# A nanobody interface on ribosome-binding factor A

The nanobody covered a mixed surface of bacterial ribosome-binding factor A: a helix near the N-terminus, the loop and strand that follow it, a neighbouring glycine-containing loop, and a helix near the C-terminus. All statements about binding rest on computed structures and predicted interface quality, and none was tested experimentally.

Target sequence: MPGYRLDRLTEDIKRELSDIVRGLKDPRISGLVSIVRVDVSNDLSYAKVYVSAVGGDTAQAVEGLKSAAGFARKTLSARLHVRKTPELRFVADDSMEHSAHIAHLLQDIKKDEEHGQI

Starting nanobody: EVQLLESGGGEVQPGGSLRLSCAASGFTFSTGIMSWYRQAPGKQREWVSTINLGGSTNYAESVKGRFTISRDNAKNTLYLQMSSLRAEDTAVYYCAAVLPKGGGSVLILGNVRVYWGQGTLVTVKP

A model of the two together, with the target as the first chain:
């Protein structure tokens, strides 16, 4: 079996994918994107990545992410210390409510100490 | 450098109207999720309204039906139209922008940064 616990791998994939997605340039990926859940198969052959795009078109965001799945998997492979990097399968998550999530996010963010606030 | 500058505050009578503006610079305005917050004397800053990239809007319950958020991407300006003003609306109103960390192209939860303006004072006389 791999030297990774499945739940640790899930967290690492979620963190690294968030960074990788931030840099993508596909205009279909719009709104505030959230990686809601990652389900990795037990044999590590694939990972289902549930995505919501609050304030955007989630279906279009998923299409953009699908087009970048090979790039994202290659980048993950370079960053993760695992024997096998799962194939990424992006799916829309219909369990998230769009507008309330934005409000809660903004309430939780504190002022940045380095900000150029005047 | 990201800059947000509010204007349009002032004194009004109960039932009156004001339009706040927030002039934005130093980022691609159309990529930002924009919000208004307010802080009354002696109270914590509270969320008022948000307009997302697709133009959908959301409001705090206390202002629904009285306040309207809008944006003009050509002028890099966020607006808050306030009507039916009440004494409890007296506060400093702040513009906020949610942008991708590190200059990325996609807003993704866990990789965003919030920028704040200086605020503009709204006083509703009793």
């Amino acid at each position: 079996m791999p030297g990774y616990r499945l739940d640790r791998l899930t967290e690492d994939i979620k963190r690294e994918l968030s960074d990788i997605v931030r840099g993508l340039k596909d205009p279909r990926i719009s709104g505030l994107v959230s990686i809601v859940r990652v389900d990795v198969s037990n044999d590590l052959s694939y990972a289902k990545v549930y995505v919501s795009a609050v304030g955007g078109d989630t279906a279009q965001a998923v299409e953009g992410l699908k087009s970048a799945a090979g790039f994202a998997r290659k980048t993950l492979s370079a960053r993760l210390h695992v024997r096998k990097t799962p194939e990424l399968r992006f799916v829309a998550d219909d369990s998230m409510e769009h507008s309330a999530h934005i409000a809660h996010l903004l309430q939780d963010i504190k002022k940045d100490e380095e900000h150029g606030q005047i | 450098e990201v800059q947000l500058l509010e204007s349009g505050g002032g004194e009004v009578q109960p039932g009156g109207s004001l339009r706040l503006s927030c002039a934005a610079s130093g980022f691609t305005f159309s990529t930002g999720i924009m919000s208004w917050y307010r802080q009354a004397p002696g109270k914590q800053r509270e969320w008022v309204s948000t307009i997302n990239l697709g133009g959908s809007t959301n409001y705090a319950e206390s202002v629904k039906g009285r306040f309207t958020i809008s944006r003009d991407n050509a002028k890099n300006t966020l607006y808050l139209q306030m009507s039916s003003l009440r004494a409890e609306d007296t506060a400093v109103y702040y513009c906020a922008a949610v942008l991708p960390k590190g200059g990325g192209s996609v807003l993704i939860l866990g990789n965003v940064r919030v920028y704040w303006g200086q605020g503009t004072l709204v006083t509703v006389k009793p």

Residues are numbered sequentially along each chain, without an antibody numbering scheme. A script chose the edits, and each mutant was made from and compared with the best design so far, called the parent sequence.

## CDR3 and the edges of the site

Predicted binding under Ile108Gln was impaired. In the parent sequence, this CDR3 isoleucine lay between the target's N-terminal helix and strand, against Ser18, Val21, Arg22, Val33 and Ile35. The mutant could not be placed reliably on the target, but a polar amide probably suited this largely nonpolar patch poorly.

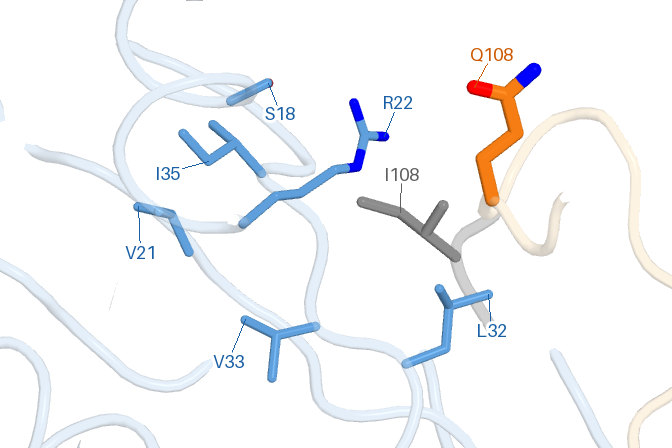
Ile108Gln beside target Ser18, Val21, Arg22, Val33 and Ile35, with the old side chain gray, the new one orange and target residues blue. Each close-up shows one of several predicted models, with close polar atoms joined by dashes; the text follows the consensus of the predictions, so the two can differ.

The computed effect of Ser105Pro on binding was negative. Binder Ser105 had shared a backbone hydrogen bond with target Arg22, and the mutant's pose was uncertain. Proline restricts the backbone and lacks an amide hydrogen, either of which may have disturbed this stretch of CDR3.

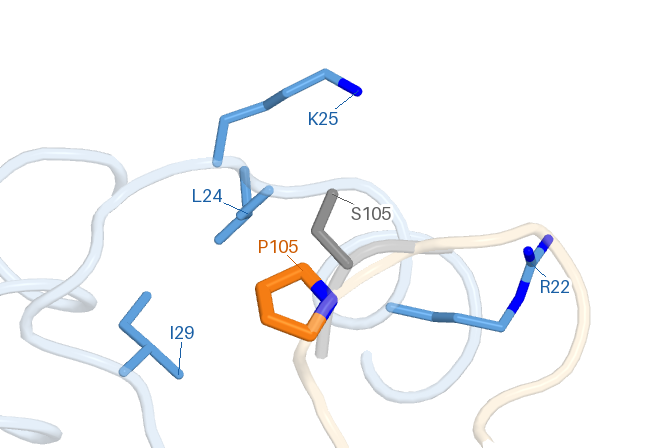
Ser105Pro laid onto the parent sequence's pose, near target Arg22, Leu24, Lys25 and Ile29.

Judged against the parent sequence, Leu53Ser with Arg113Lys conferred diminished predicted binding. Leu53 in CDR2 had only grazed target Gly55 and Gly31, and Arg113 in CDR3 had only brushed target His115. No dependable pose emerged, and such marginal contacts did not explain the loss.

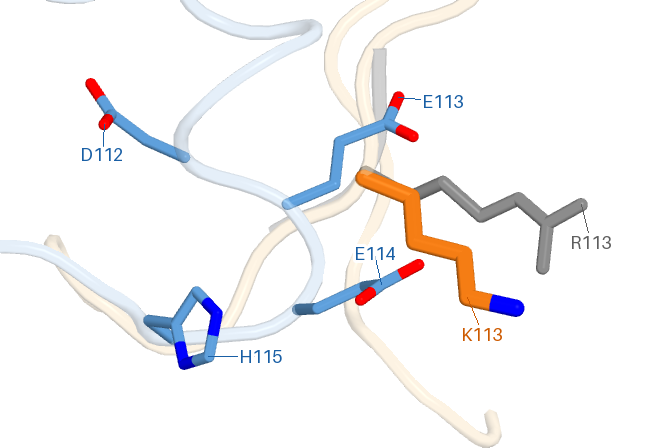
Arg113Lys near target Asp112, Glu113, Glu114 and His115.

## CDR3 on the N-terminal helix and adjoining loop

Versus the parent sequence, the Ile108Tyr mutant was predicted to be the weaker binder. Its position on the target was unresolved. The space that isoleucine had filled beside target Val21, Val33 and Ile35 may have been too tight for a rigid aromatic ring.

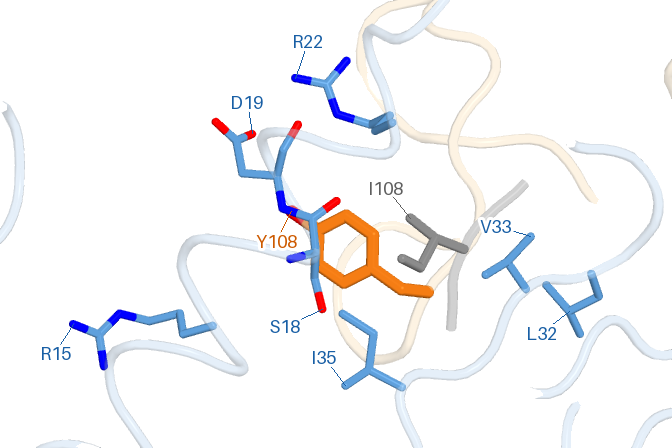
Ile108Tyr laid onto the parent sequence's pose, among target Ser18, Arg22, Val33 and Ile35.

Modelled binding under Ile108Val with Asn111Tyr was improved, and this mutant became the parent sequence. The smaller valine stayed against target Ser18, Val21 and Arg22 but no longer reached Val33 or Ile35. Tyrosine kept the asparagine's contact with target Arg22 and extended to Ser18. Elsewhere, the backbone of binder Gly103 gained a hydrogen bond to target Arg22, while binder Val98 lost contact with target Leu106. Broader coverage of the helix may have helped, although neither edit was tested alone.

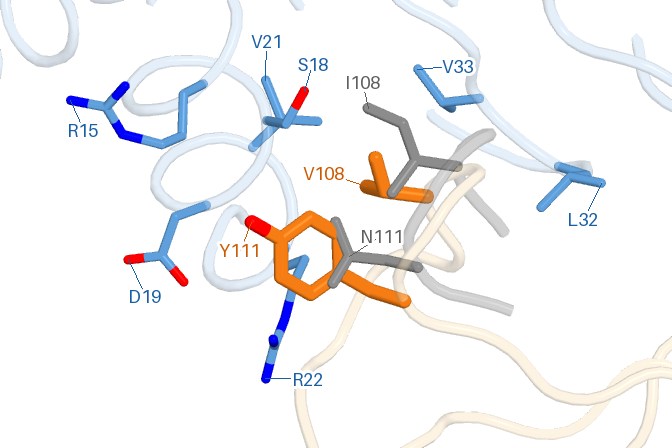
Ile108Val and Asn111Tyr beside target Ser18, Asp19, Val21 and Arg22.

The predicted effect of Ser105Tyr on binding was neutral, so serine stayed. Tyrosine preserved the backbone hydrogen bond with target Arg22 and leaned on target Lys25, while binder Asn58 and Leu109 picked up contacts with target Ser99 and Leu105, respectively. Together with the proline result, this suggested that backbone geometry mattered more at binder position 105 than side-chain size.

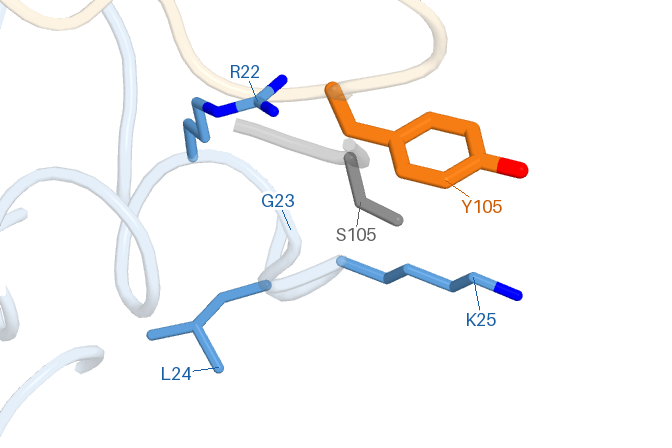
Ser105Tyr beside target Arg22, Gly23, Leu24 and Lys25.

Compared with the parent sequence, Val106Tyr with Val114Asn conferred greatly diminished predicted binding. Binder Val106 had nestled among target Val21, Arg22, Leu24, Ile29 and Val33, with a backbone hydrogen bond to Arg22, whereas binder Val114 had no consistent contact at this stage. The mutant had no reliable pose. Crowding of the hydrophobic pocket by tyrosine was a plausible cause, but the asparagine could also have contributed.

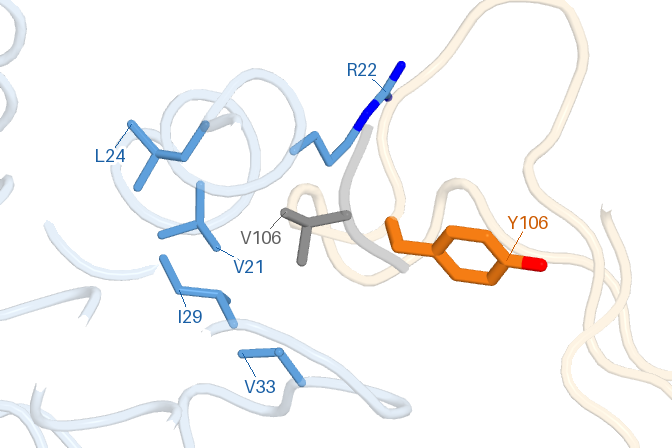
Val106Tyr laid onto the parent sequence's pose, among target Val21, Arg22, Leu24, Ile29 and Val33.

The mutant carrying Val108Tyr and Val112Phe was expected to be a far weaker binder than the parent sequence. Binder Val108 had rested on target Ser18, Val21 and Arg22, and binder Val112 on target Leu32. With both valines replaced, the complex could not be modelled with confidence. The rings were probably too bulky, in line with the earlier tyrosine at position 108, though their effects could not be separated.

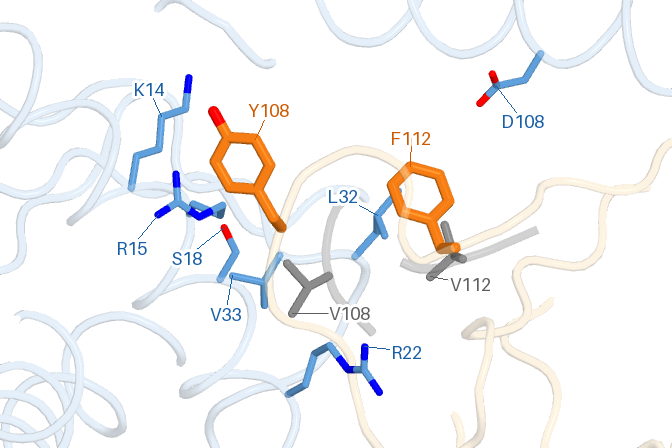
Val108Tyr and Val112Phe laid onto the parent sequence's pose, near target Ser18, Arg22, Leu32 and Val33.

## CDR1, CDR2 and the pocket beneath CDR3

Predicted binding under Asn58Thr was preserved, and the edit was not carried forward. Asn58 in CDR2 had only skimmed target Gly55 and Gly56, and threonine made no lasting contact. Exchanging small polar side chains at this edge apparently cost little.

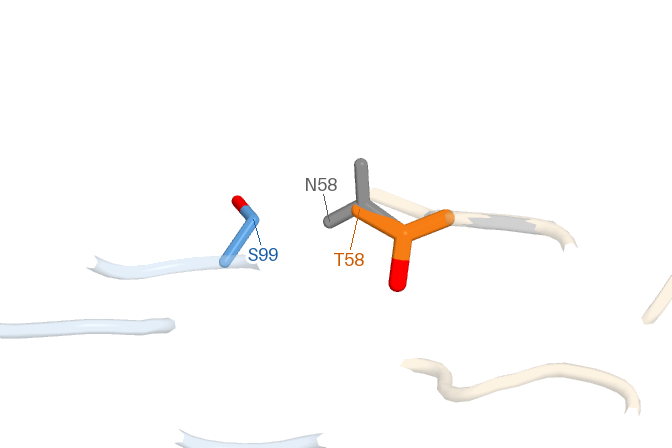
Asn58Thr near target Ser99, with the earlier binder laid onto the mutant's pose.

The combined effect of Ile33Leu and Val106Ile on computed binding was positive, and both entered the parent sequence. In CDR1, Ile33 had rested against target Gly31, whereas leucine lightly touched target Leu32 and Val54. In CDR3, Ile106 kept the backbone hydrogen bond to target Arg22 and the packing against Arg22, Leu24, Ile29 and Val33, but lost Val21. Both edits retained aliphatic character, and the contacts showed no clear source of the gain.

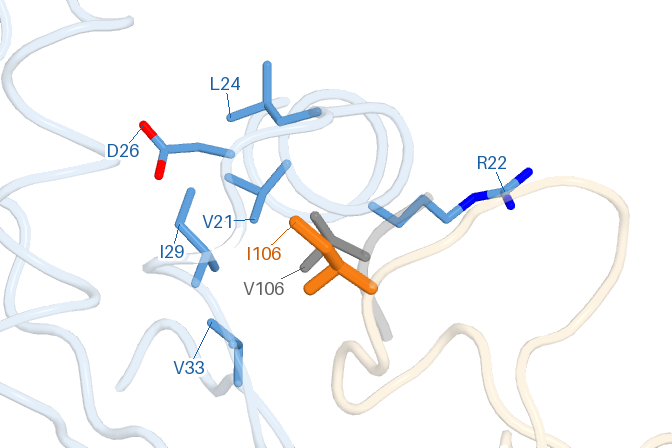
Val106Ile among target Val21, Arg22, Leu24, Ile29 and Val33.

Judged against the parent sequence, Phe29Leu conferred improved predicted binding and was kept. Neither side chain at this CDR1 position made a persistent contact with the target, so the contacts did not account for the result. An indirect effect on loop shape was one possibility.

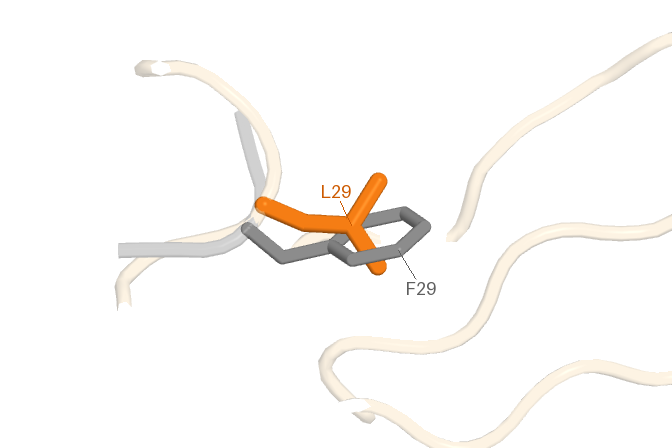
Phe29Leu in the binder, with no target residue close enough to be drawn.

Versus the parent sequence, the mutant with Asn52Gln and Ile106Thr was modelled as the weaker binder. Asn52 in CDR2 had hydrogen-bonded to the backbone of target Gly55, and the longer glutamine merely lay against that residue. Binder Thr106 kept the backbone bond with target Arg22, touched Val21 and Arg22, and hydrogen-bonded to the backbone of Leu24, but gave up the packing against Leu24 and Ile29. The lost CDR2 bond, the reduced hydrophobic contact or both may have been responsible.

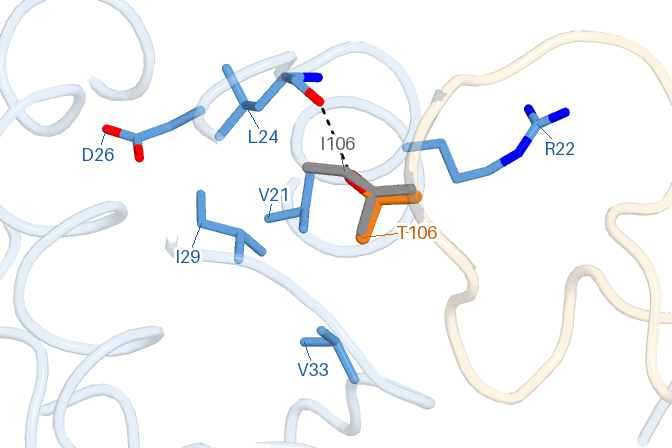
Ile106Thr among target Val21, Arg22, Leu24, Ile29 and Val33.

## The N-terminal and C-terminal helices

Predicted binding under Tyr111Arg was improved, and arginine was carried forward. The tyrosine had lain across target Ser18, Asp19 and Arg22. Arginine maintained the contacts with Ser18 and Arg22, formed a salt bridge with Asp19, and hydrogen-bonded to the backbone of target Arg15. Its long, positively charged side chain probably suited this helix because it could cover the surface while also pairing with the acidic residue.

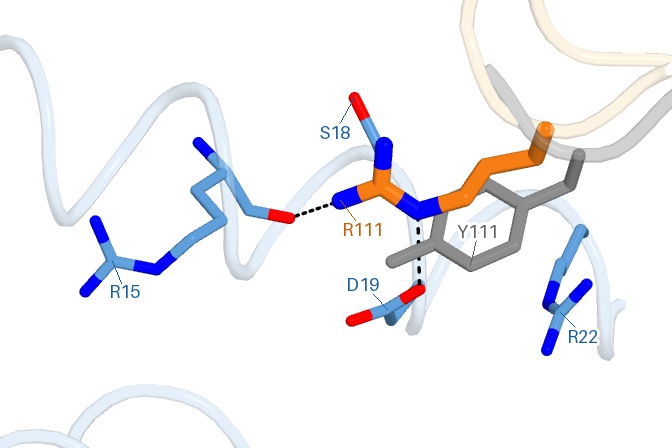
Tyr111Arg beside target Arg15, Ser18, Asp19 and Arg22.

The modelled effect of Val114Leu on binding was neutral, and valine remained. In this parent sequence, binder Val114 touched target Ile109, just past the C-terminal helix, and leucine reached target Lys110 as well. The added contact may have been too peripheral to matter.

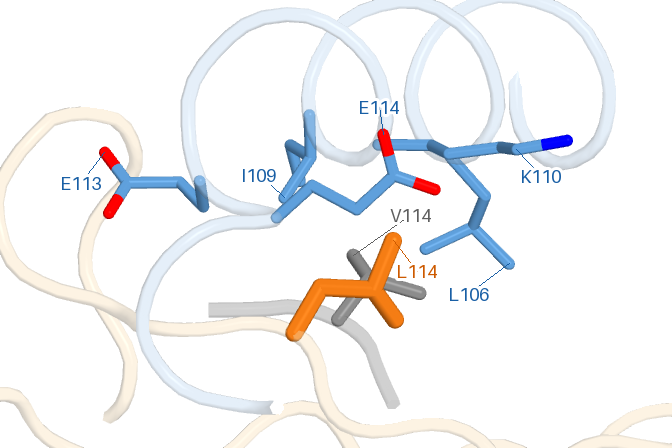
Val114Leu near target Leu106, Ile109, Lys110 and Glu113.

Relative to the parent sequence, Asn58Pro conferred diminished predicted binding. Binder Asn58 by now rested against target His98, and proline had no stable contact. Threonine had earlier lacked contacts without penalty, albeit in a different parent sequence, so proline's constraint on the backbone may have mattered more than the lost packing.

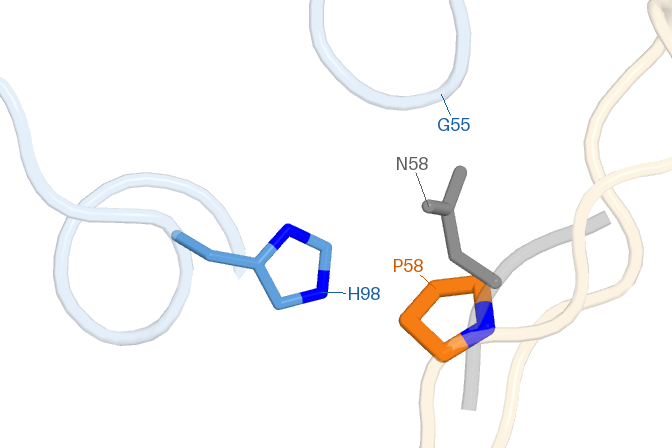
Asn58Pro near target Gly55 and His98.

## The target loops facing CDR3 and CDR2

Versus the parent sequence, the Ile106Val mutant was predicted to be an equally good binder, and isoleucine stayed. Valine retained the backbone bond with target Arg22 and the contacts with Arg22, Leu24 and Ile29, and it regained Val21. Binder Ser105 also came to rest on target Lys25. The pocket seemed to accept either branched side chain. This hinted that Ile33Leu had contributed to the earlier paired gain, though other positions had changed since.

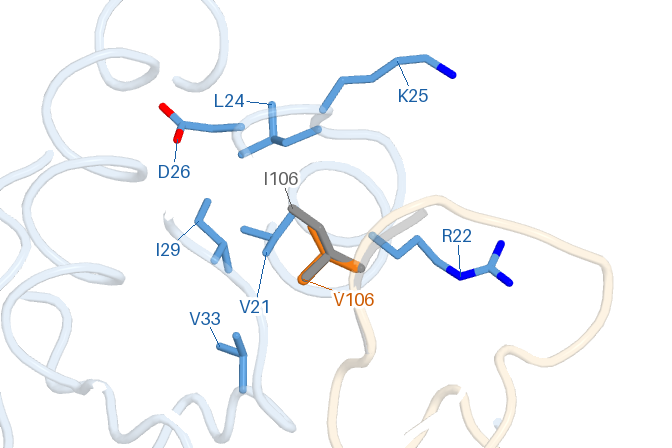
Ile106Val among target Val21, Arg22, Leu24, Lys25 and Ile29.

Computed binding under Asn52Ile with Gly102Asn was severely impaired. Binder Ile52 touched target Gly55, but its side chain could not make the asparagine's hydrogen bond. In CDR3, Gly102 had made no regular contact, and its replacement only grazed target Arg22. Binder Leu33 and Ile106 gained packing against target Leu32 and Val33, respectively, while framework Trp47 lost target Ser99. The missing hydrogen bond or the loss of glycine's flexibility could have explained the drop, and neither was isolated.

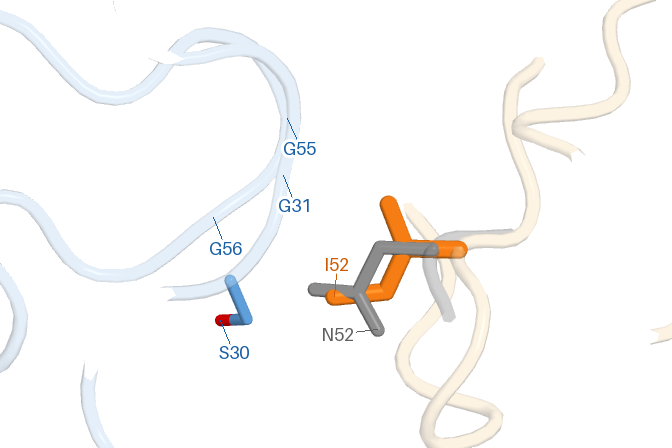
Asn52Ile near target Ser30, Gly31, Gly55 and Gly56.

## The whole interface

The best design was the parent sequence established by Tyr111Arg. It differed from the start by Phe29Leu, Ile33Leu, Val106Ile, Ile108Val and Asn111Arg. Its predicted binding was far better than that of the starting nanobody, and its interface was modelled with confidence.

Final nanobody: EVQLLESGGGEVQPGGSLRLSCAASGFTLSTGLMSWYRQAPGKQREWVSTINLGGSTNYAESVKGRFTISRDNAKNTLYLQMSSLRAEDTAVYYCAAVLPKGGGSILVLGRVRVYWGQGTLVTVKP

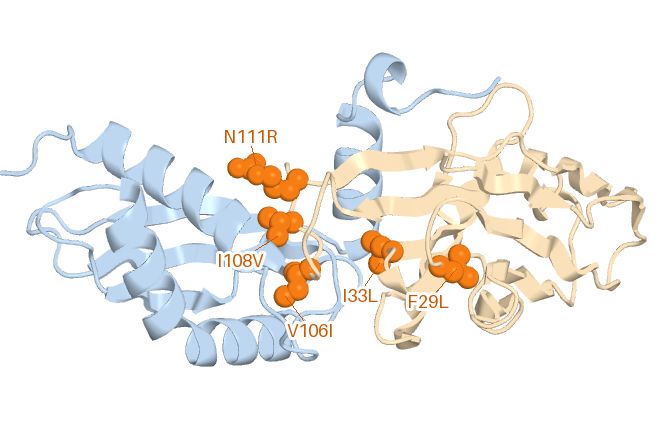
The final complex, with the target pale blue, the binder pale orange and the side chains that differ from the start shown as orange spheres.

The predictions favored a CDR3 anchored through its backbone, with binder residues 101, 103, 105 and 106 hydrogen-bonded to target Arg22, and residues 107 and 109 paired with the target strand at Val33. For side chains, they favored valine or isoleucine at binder position 106 against target Leu24 and Ile29, a compact aliphatic residue at 108 against the N-terminal helix, and arginine at 111 to meet target Asp19.

Around this core, the favored design kept binder Asn52 bonded to target Gly55, with binder Tyr37, Trp47, Thr50 and Asn58 along the C-terminal helix. It also carried leucines at CDR1 positions 29 and 33, for reasons the contacts left unclear. Larger side chains at binder positions 105 and 114 brought no predicted benefit. The predictions disfavored glutamine or tyrosine at 108 and proline at 58 or 105. Less certainly, because the edits came in pairs, they also disfavored tyrosine or threonine at 106, phenylalanine at 112, and replacement of Asn52 or Gly102.